The target was a DUF3617 domain-containing protein: MMLRNMAVAALVAFPMVALAETPNVTAGEWEFVSKTSVSGEMEIPDQTETERQCISQEELDDAEFGFIEEEEGCELLDQDMNEDGLSYSMVCRAEGGEATIDGEMRFMGERIEGNVDILTQSPMGELSMNTVIEGEYLGECE

The starting binder was a nanobody, numbered sequentially along its chain: QVQLVESGGGLVQVGGSLRLSCVVSGSISFYLSIGWYRQAPGKRREMVADIYIGDVTEYAGSVKGRFTISRDNAKKTSYLQMNNVKPEDTGVYYCRLFFSRFYWGQGTQVTVSS

A model of the two together, with the target as the first chain:
């Protein structure tokens, strides 16, 4: 599947997409470790998540690989994507508040490094969240 | 690994009631929001109800007064109580959780019949 767990709504395809270069990501089995820190008026412990997934060459060759799919209630403000990485900015609004999301990922062949910053406003006050993502290629998918 | 598992879907008659549950499993203990989205055949997925940090709730206009979202943090479960259901409530109901990124469940079918 495309990067649906990490991505939001596709934007209009860039001209000359037929000449787009393949992302610098090795097809195969990956392990992603995400560590999230939360700061604000409440003390919330850091949280770590580990996930494995198989990334196929078909997915990497898809012209829409890495495009952020808009989530319901969110607006994609900016997105940049090339063979070396991606970055995006997004705002999500609801009656209970607003969140700004700024994400970036670097594609380094057998490693992926990412960073997502979220600033949210709510009746309980401001919360700031930072997630560092580290991906490591493990080999061929079974 | 964070997983969201929906349950409680099924067949319900117009005017009836149904309660959906979403159990969150994995290492996550905090989230900004957890909510319910639905998709009818041939239509876009739409928000039904959301519960935000601080227990602030939001509802789609079409379900206000009929549906109630709640959660039990000890059980890591969100509930959607659906009362007085209508044919237009038919669809696949998805649980969505937001913390650093969006997590989606696989969906549970709700079918409202006359």
């Amino acid at each position: 599947m495309m990067l649906r767990n990490m991505a939001v709504a596709a934007l209009v395809a860039f001209p000359m997409v037929a000449l787009a270069e393949t992302p610098n990501v090795t097809a195969g089995e990956w392990e992603f470790v995400s560590k999230t820190s939360v700061s604000g008026e409440m003390e919330i412990p850091d949280q770590t998540e580990t996930e494995r997934q198989c990334i196929s060459q078909e997915e990497l060759d898809d012209a829409e690989f890495g495009f952020i799919e808009e989530e319901e209630g969110c607006e994609l403000l900016d997105q940049d994507m090339n063979e070396d990485g991606l970055s995006y900015s997004m705002v999500c609004r609801a009656e209970g508040g607003e969140a700004t999301i700024d994400g970036e990922m670097r594609f380094m062949g057998e490693r992926i490094e990412g960073n997502v910053d979220i600033l949210t406003q709510s009746p309980m006050g401001e919360l700031s969240m930072n997630t560092v993502i580290e991906g490591e290629y493990l080999g061929e998918c079974e | 690994q964070v997983q969201l598992v929906e349950s409680g879907g099924g067949l319900v008659q117009v005017g009836g009631s149904l309660r959906l549950s979403c159990v969150v499993s994995g290492s996550i203990s905090f989230y900004l929001s957890i909510g319910w989205y639905r998709q009818a055949p041939g239509k876009r997925r739409e928000m039904v109800a959301d519960i935000y940090i601080g227990d602030v709730t939001e509802y789609a206009g079409s379900v206000k007064g009929r549906f109630t979202i709640s959660r039990d943090n000890a059980k890591k479960t969100s509930y959607l109580q659906m009362n007085n259901v209508k044919p237009e409530d038919t669809g696949v109901y998805y649980c969505r959780l937001f913390f650093s990124r969006f997590y989606w469940g696989q969906g549970t079918q709700v079918t409202v019949s006359s």

Every structure here was computed, and every rise or fall in affinity is a prediction rather than a measurement.

## Trial 1: F30W, S100M

Both mutations enlarged a binder side chain. Phe30 in CDR1 had rested against the target's Ile44 and Leu127, while Ser100 in CDR3 only grazed a patch including Ile118 and Thr131. Predicted affinity was lower than for the starting design, which remained the running best. The variant had no reliable binding pose, so its contacts could not explain the drop.

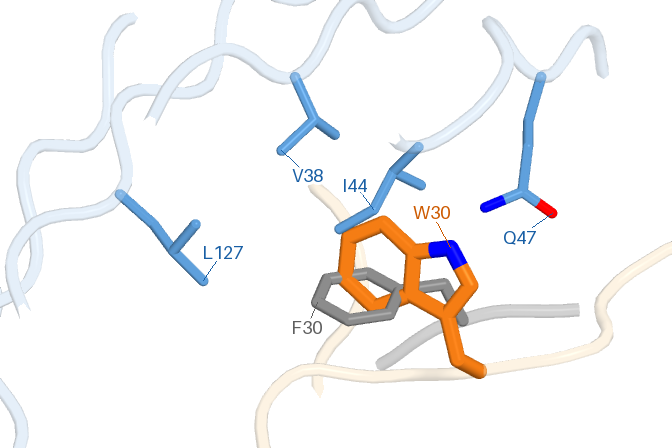
F30W is overlaid on the earlier pose, with the old side chain gray, the new one orange and target residues Val38, Ile44, Gln47 and Leu127 blue. Dashes in these pictures mark polar contacts in a single prediction; a bond that most other predictions lack is treated as absent in the text.

## Trial 2: F30Y, S100N, Y103L

The same two positions changed along with CDR3's Tyr103, which had hydrogen-bonded to the target's Glu49. Again predicted affinity came out lower, and the pose was uncertain. Leucine lacks tyrosine's hydroxyl, so losing that bond may have contributed.

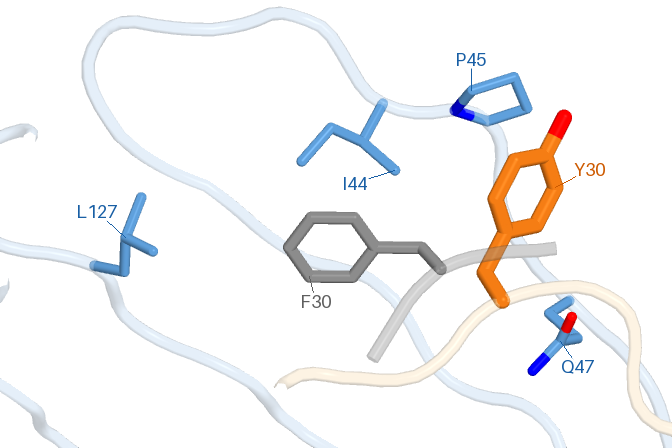
F30Y appears beside target residues Ile44, Pro45, Gln47 and Leu127.

## Trial 3: F30S, T57Y

Serine replaced the binder's Phe30 ring, and tyrosine replaced CDR2's Thr57, which had only brushed the target's Glu95. This pair had much lower predicted affinity. No dependable complex emerged, but a small polar serine would probably cover the target's Ile44 and Leu127 poorly.

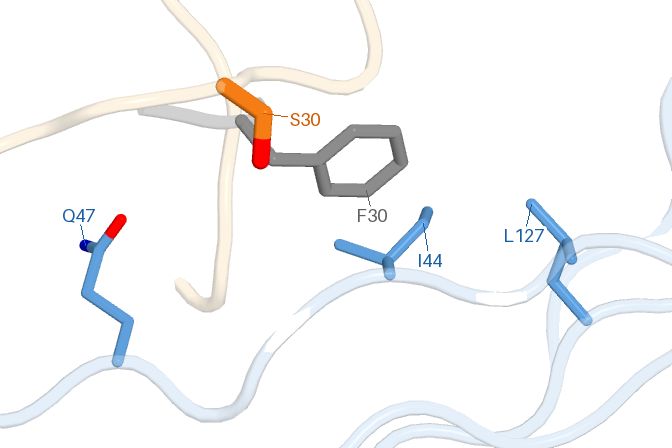
F30S is shown with target residues Ile44, Gln47 and Leu127.

## Trial 4: F98Y, R101P, Y103M

All three mutations fell in CDR3. Phe98 had touched the target's Ile101 and Ile118, and Arg101 had formed salt bridges with its Glu49 and Glu51, sharing Glu49 with the binder's Tyr103. Predicted affinity was far lower, with no trustworthy pose. Proline removed a positive charge and may have distorted the loop, though its effect could not be separated from the others.

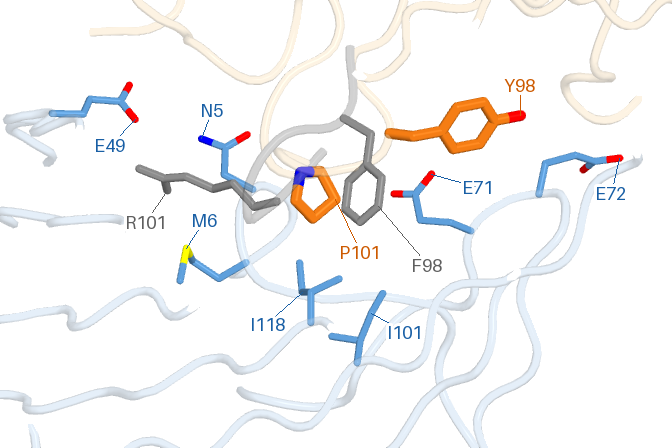
R101P and F98Y are overlaid on the earlier pose near target residues Met6, Glu49, Ile101 and Ile118.

## Trial 5: L32F, S100T, R101N

CDR1's Leu32, which had leaned on the target's Thr120 and Met129, changed together with the binder's Ser100 and salt-bridging Arg101. The result was much lower predicted affinity and an unresolved binding mode. Crowding by phenylalanine and loss of the arginine's charge were both plausible causes.

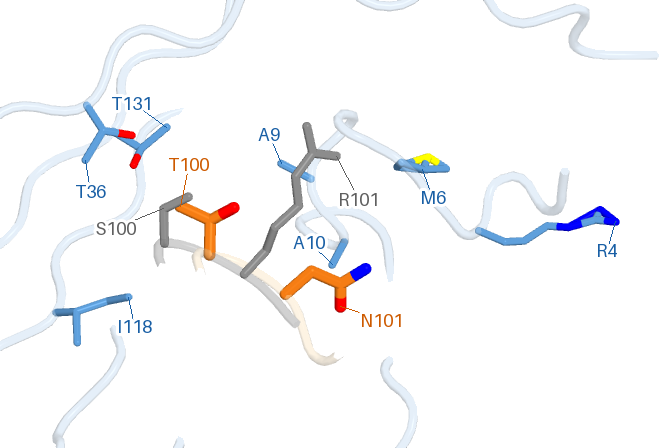
S100T and R101N are drawn with target residues including Met6, Thr36, Ile118 and Thr131.

## Trial 6: V56S, E58D, F98L

Three binder side chains shrank: CDR2's Val56 had touched the target's Gly96, Glu58 had hydrogen-bonded to its Glu95 backbone, and Phe98 had covered its Ile101 and Ile118. Predicted affinity was much lower. The variant could not be placed reliably, but shorter side chains may have failed to reach those partners.

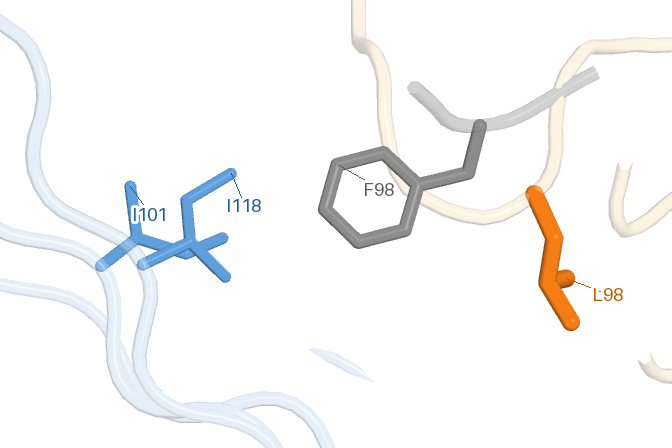
F98L is overlaid on the earlier pose beside target residues Ile101 and Ile118.

## Trial 7: F30T, F99I, S100P

Alongside the binder's Phe30 and Ser100, this trial altered CDR3's Phe99, which had lain against the target's Thr36, Val38, Gln47 and Met129. It gave far lower predicted affinity and no convincing pose. Removing two aromatic rings while constraining the loop with proline probably disrupted the packing.

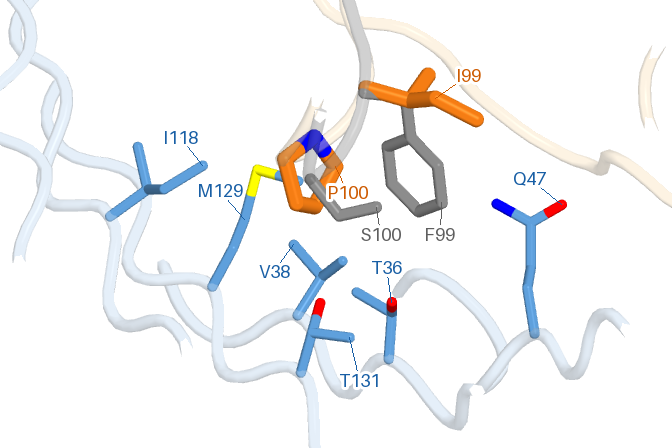
S100P and F99I are overlaid on the earlier pose among target residues including Thr36, Gln47, Met129 and Thr131.

## Trial 8: R101N, F102Q

Neutral amides replaced CDR3's salt-bridging Arg101 and its neighbor Phe102, which had contacted the target's Glu71 and Cys74. With predicted affinity much lower, the starting design was still the running best. The new contacts were uncertain, although giving up both charge pairing and aromatic packing could explain the loss.

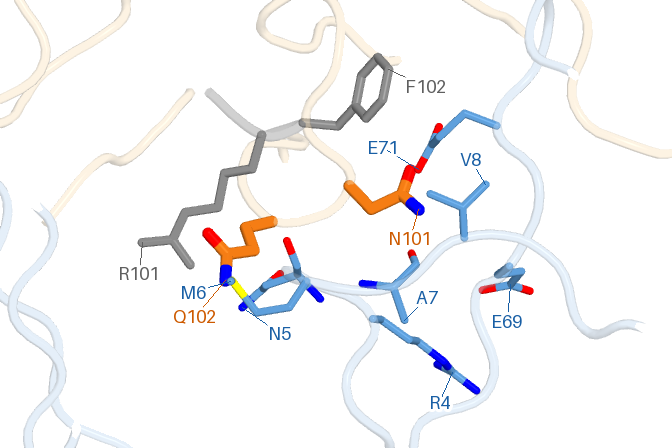
R101N and F102Q are overlaid on the earlier pose near target residues Met6, Glu69 and Glu71.

## Trial 9: S27Q, S29T, E58N

In CDR1, Ser27 had hydrogen-bonded to the target's Thr48 backbone, and Ser29 to its Gln47. The binder's Glu58 had bonded to the target's Glu95 backbone despite the nearby like charge. Predicted affinity was higher, and all three mutations entered the running best.

Asn58 kept the backbone bond and Thr29 kept the bonds to Gln47, while Gln27 made only glancing contact. The binder's Phe30 also gained a backbone bond to Gln47. Relief of charge repulsion was a likely benefit, but E58N was not tested alone.

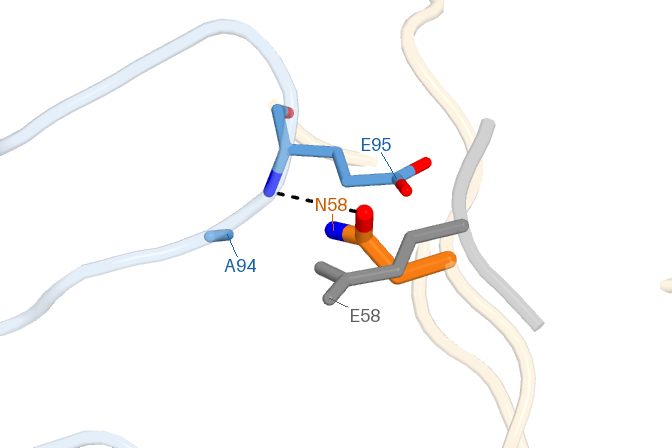
E58N is shown beside target residues Ala94 and Glu95.

## Trial 10: I53L, N58R

In CDR2, Ile53 had rested on the target's Ser122, and Asn58 had held its Glu95 backbone. Changing both left predicted affinity much lower than for the running best. Leu53 barely reached Ser122, and Arg58 bonded to the target's Arg93 backbone instead. The binder's Tyr52 and Val56 also lost their contacts with the target's Thr120 and Gly96, respectively, suggesting that the loop sat less well.

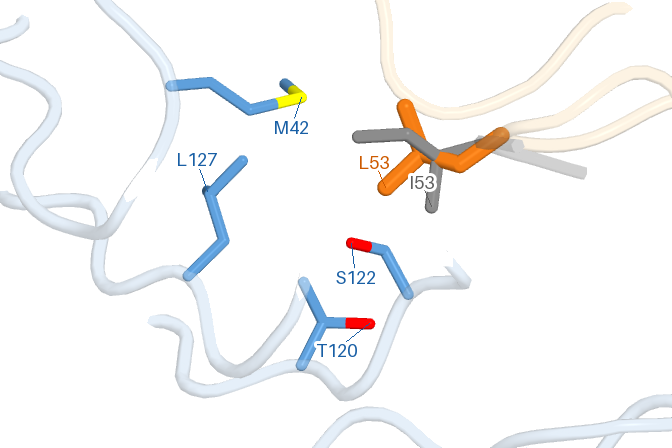
I53L appears with target residues Met42, Thr120, Ser122 and Leu127.

## Trial 11: L32F, I53V

The binder's Leu32, against the target's Met129, grew larger, while Ile53, against the target's Ser122, grew smaller. Far lower predicted affinity followed. Without a reliable pose, it was unclear whether added bulk or lost reach mattered more.

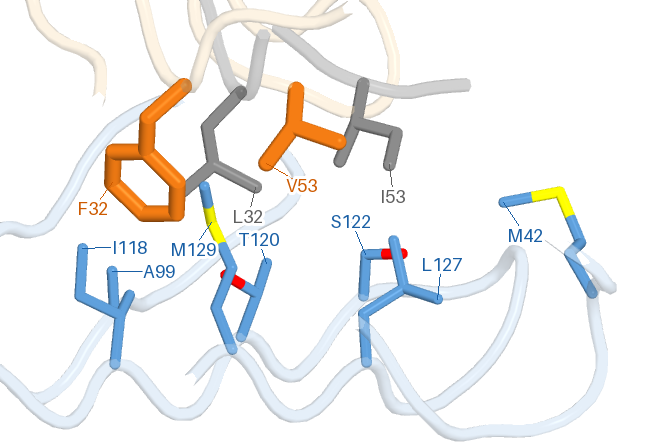
L32F and I53V are drawn with target residues including Ile118, Thr120, Ser122 and Met129.

## Trial 12: N58E, F99G

One mutation restored a negative charge beside the target's Glu95, and the other removed the ring that had touched its Thr36, Gln47 and Met129. Predicted affinity was much lower, and the binding geometry was unclear. Renewed repulsion, lost packing and a floppier CDR3 could each have contributed.

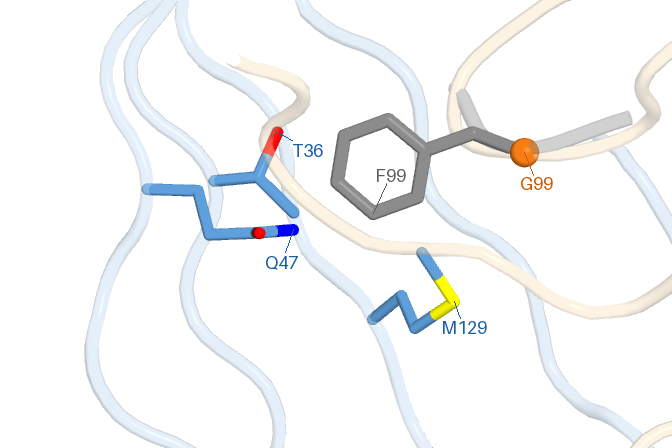
F99G is overlaid on the earlier pose with target residues Thr36, Gln47 and Met129.

## Trial 13: S100Y

In the running best, the binder's small Ser100 had packed against just the target's Thr131. Tyrosine alone made predicted affinity much higher, and it was carried forward.

Tyr100 reached the target's Ser34 and Ile133 as well as Thr131, so the ring probably filled space that serine had left empty. In CDR1, Gln27 and Ile28 also gained backbone hydrogen bonds to the target's Glu49, suggesting a better fit beyond the mutated site.

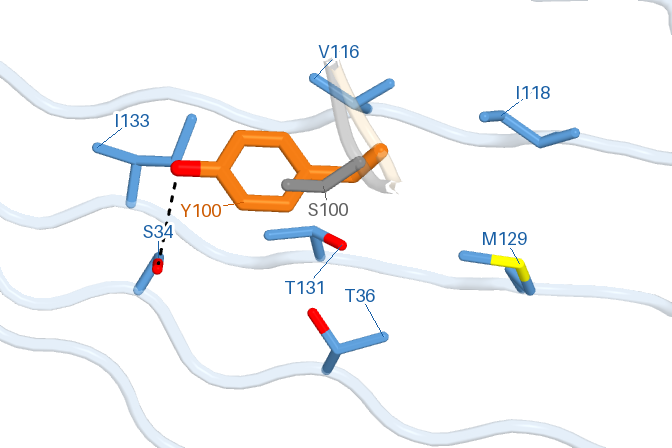
S100Y is shown among target residues including Ser34, Thr131 and Ile133.

## Trial 14: L32V

The binder's Leu32 had been touching the target's Ile118 and Met129. Shortening it to valine sent predicted affinity far lower and left no credible pose. Since both variants containing L32F had also fared badly, this site seemed to need leucine's shape as well as its hydrophobicity.

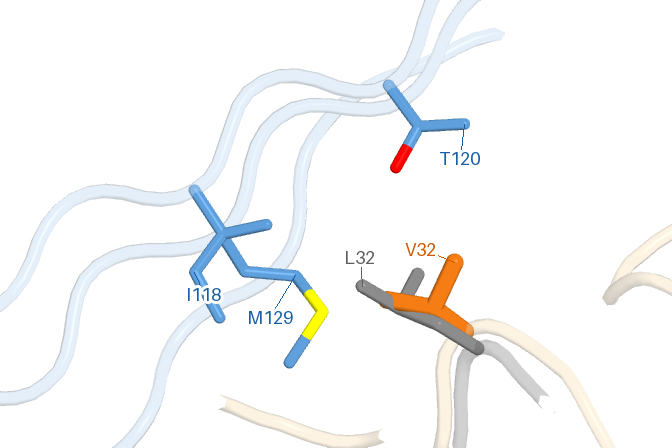
L32V appears beside target residues Ile118, Thr120 and Met129.

## Trial 15: T29E, Y100H

The binder's Thr29 had bonded to the target's Gln47 through both backbone and side chain, while Tyr100 spanned the target's Ser34, Thr131 and Ile133. Predicted affinity was lower for this pair. Glu29 kept only the backbone bond, His100 kept only the Thr131 contact, and CDR1's new bonds to Glu49 vanished. A smaller, more polar ring may have filled the site less well, though T29E could share the blame.

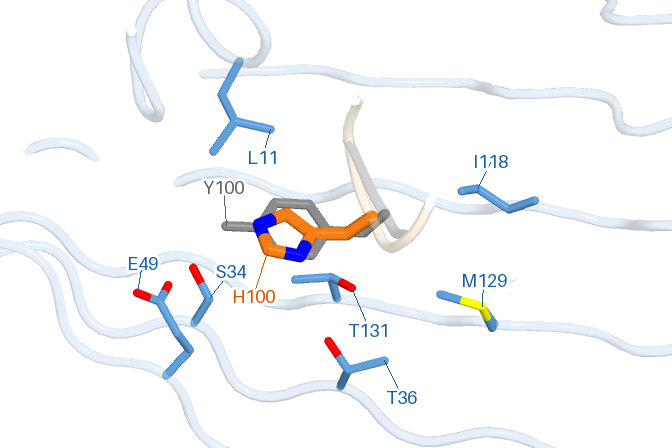
Y100H is drawn with target residues including Ser34, Thr36, Met129 and Thr131.

## Trial 16: Q27S, F99Y

The binder's Gln27, which had contacted the target's Glu49, reverted to serine, and Phe99, against the target's Thr36 and Met129, gained a hydroxyl. Predicted affinity was higher, making this the running best.

Ser27 kept the backbone bond to Glu49 and added bonds to that residue and the target's Thr48 backbone. Tyr99 preserved the ring's packing while hydrogen-bonding to the target's Thr36 and Gln47. Either mutation, or both, may have helped by pairing up polar groups.

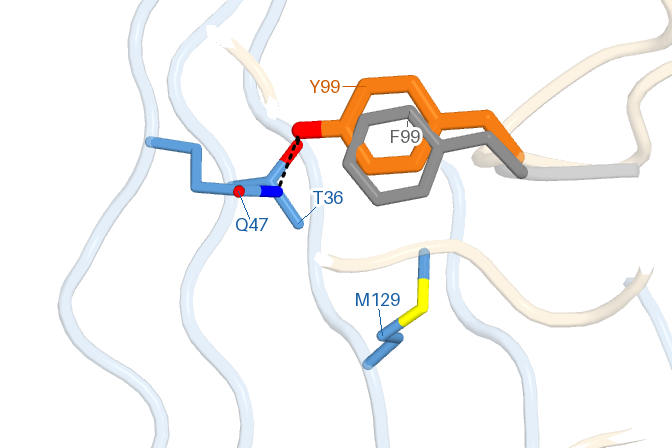
F99Y is shown with target residues Thr36, Gln47 and Met129.

## The resulting design

The best design overall carried S29T, E58N, F99Y and S100Y, and its predicted affinity was much higher than at the start: QVQLVESGGGLVQVGGSLRLSCVVSGSITFYLSIGWYRQAPGKRREMVADIYIGDVTNYAGSVKGRFTISRDNAKKTSYLQMNNVKPEDTGVYYCRLFYYRFYWGQGTQVTVSS

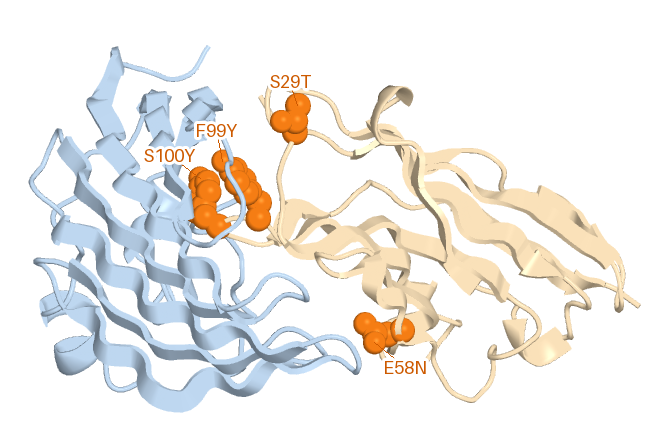
The whole complex shows the target in pale blue and the binder in pale orange, with side chains that differ from the start as orange spheres.

## What this target wants

The predictions favored an aromatic CDR3. The clearest evidence was for the binder's Tyr100, reaching the target's Ser34, Thr131 and Ile133, and for Leu32 in CDR1, fitted against its Ile118 and Met129. Combined mutations also suggested keeping rings at binder positions 30, 98, 99 and 102, and isoleucine at 53.

Around that core, they favored a positive Arg101 facing the target's Glu51, a neutral Asn58 beside its Glu95, and small hydroxyl side chains at binder positions 27 and 29 along its Gln47–Glu49 strand, though none of these was tested alone. They disfavored variants that resized Leu32, stripped out interface rings, removed Arg101's charge or put proline or glycine into CDR3.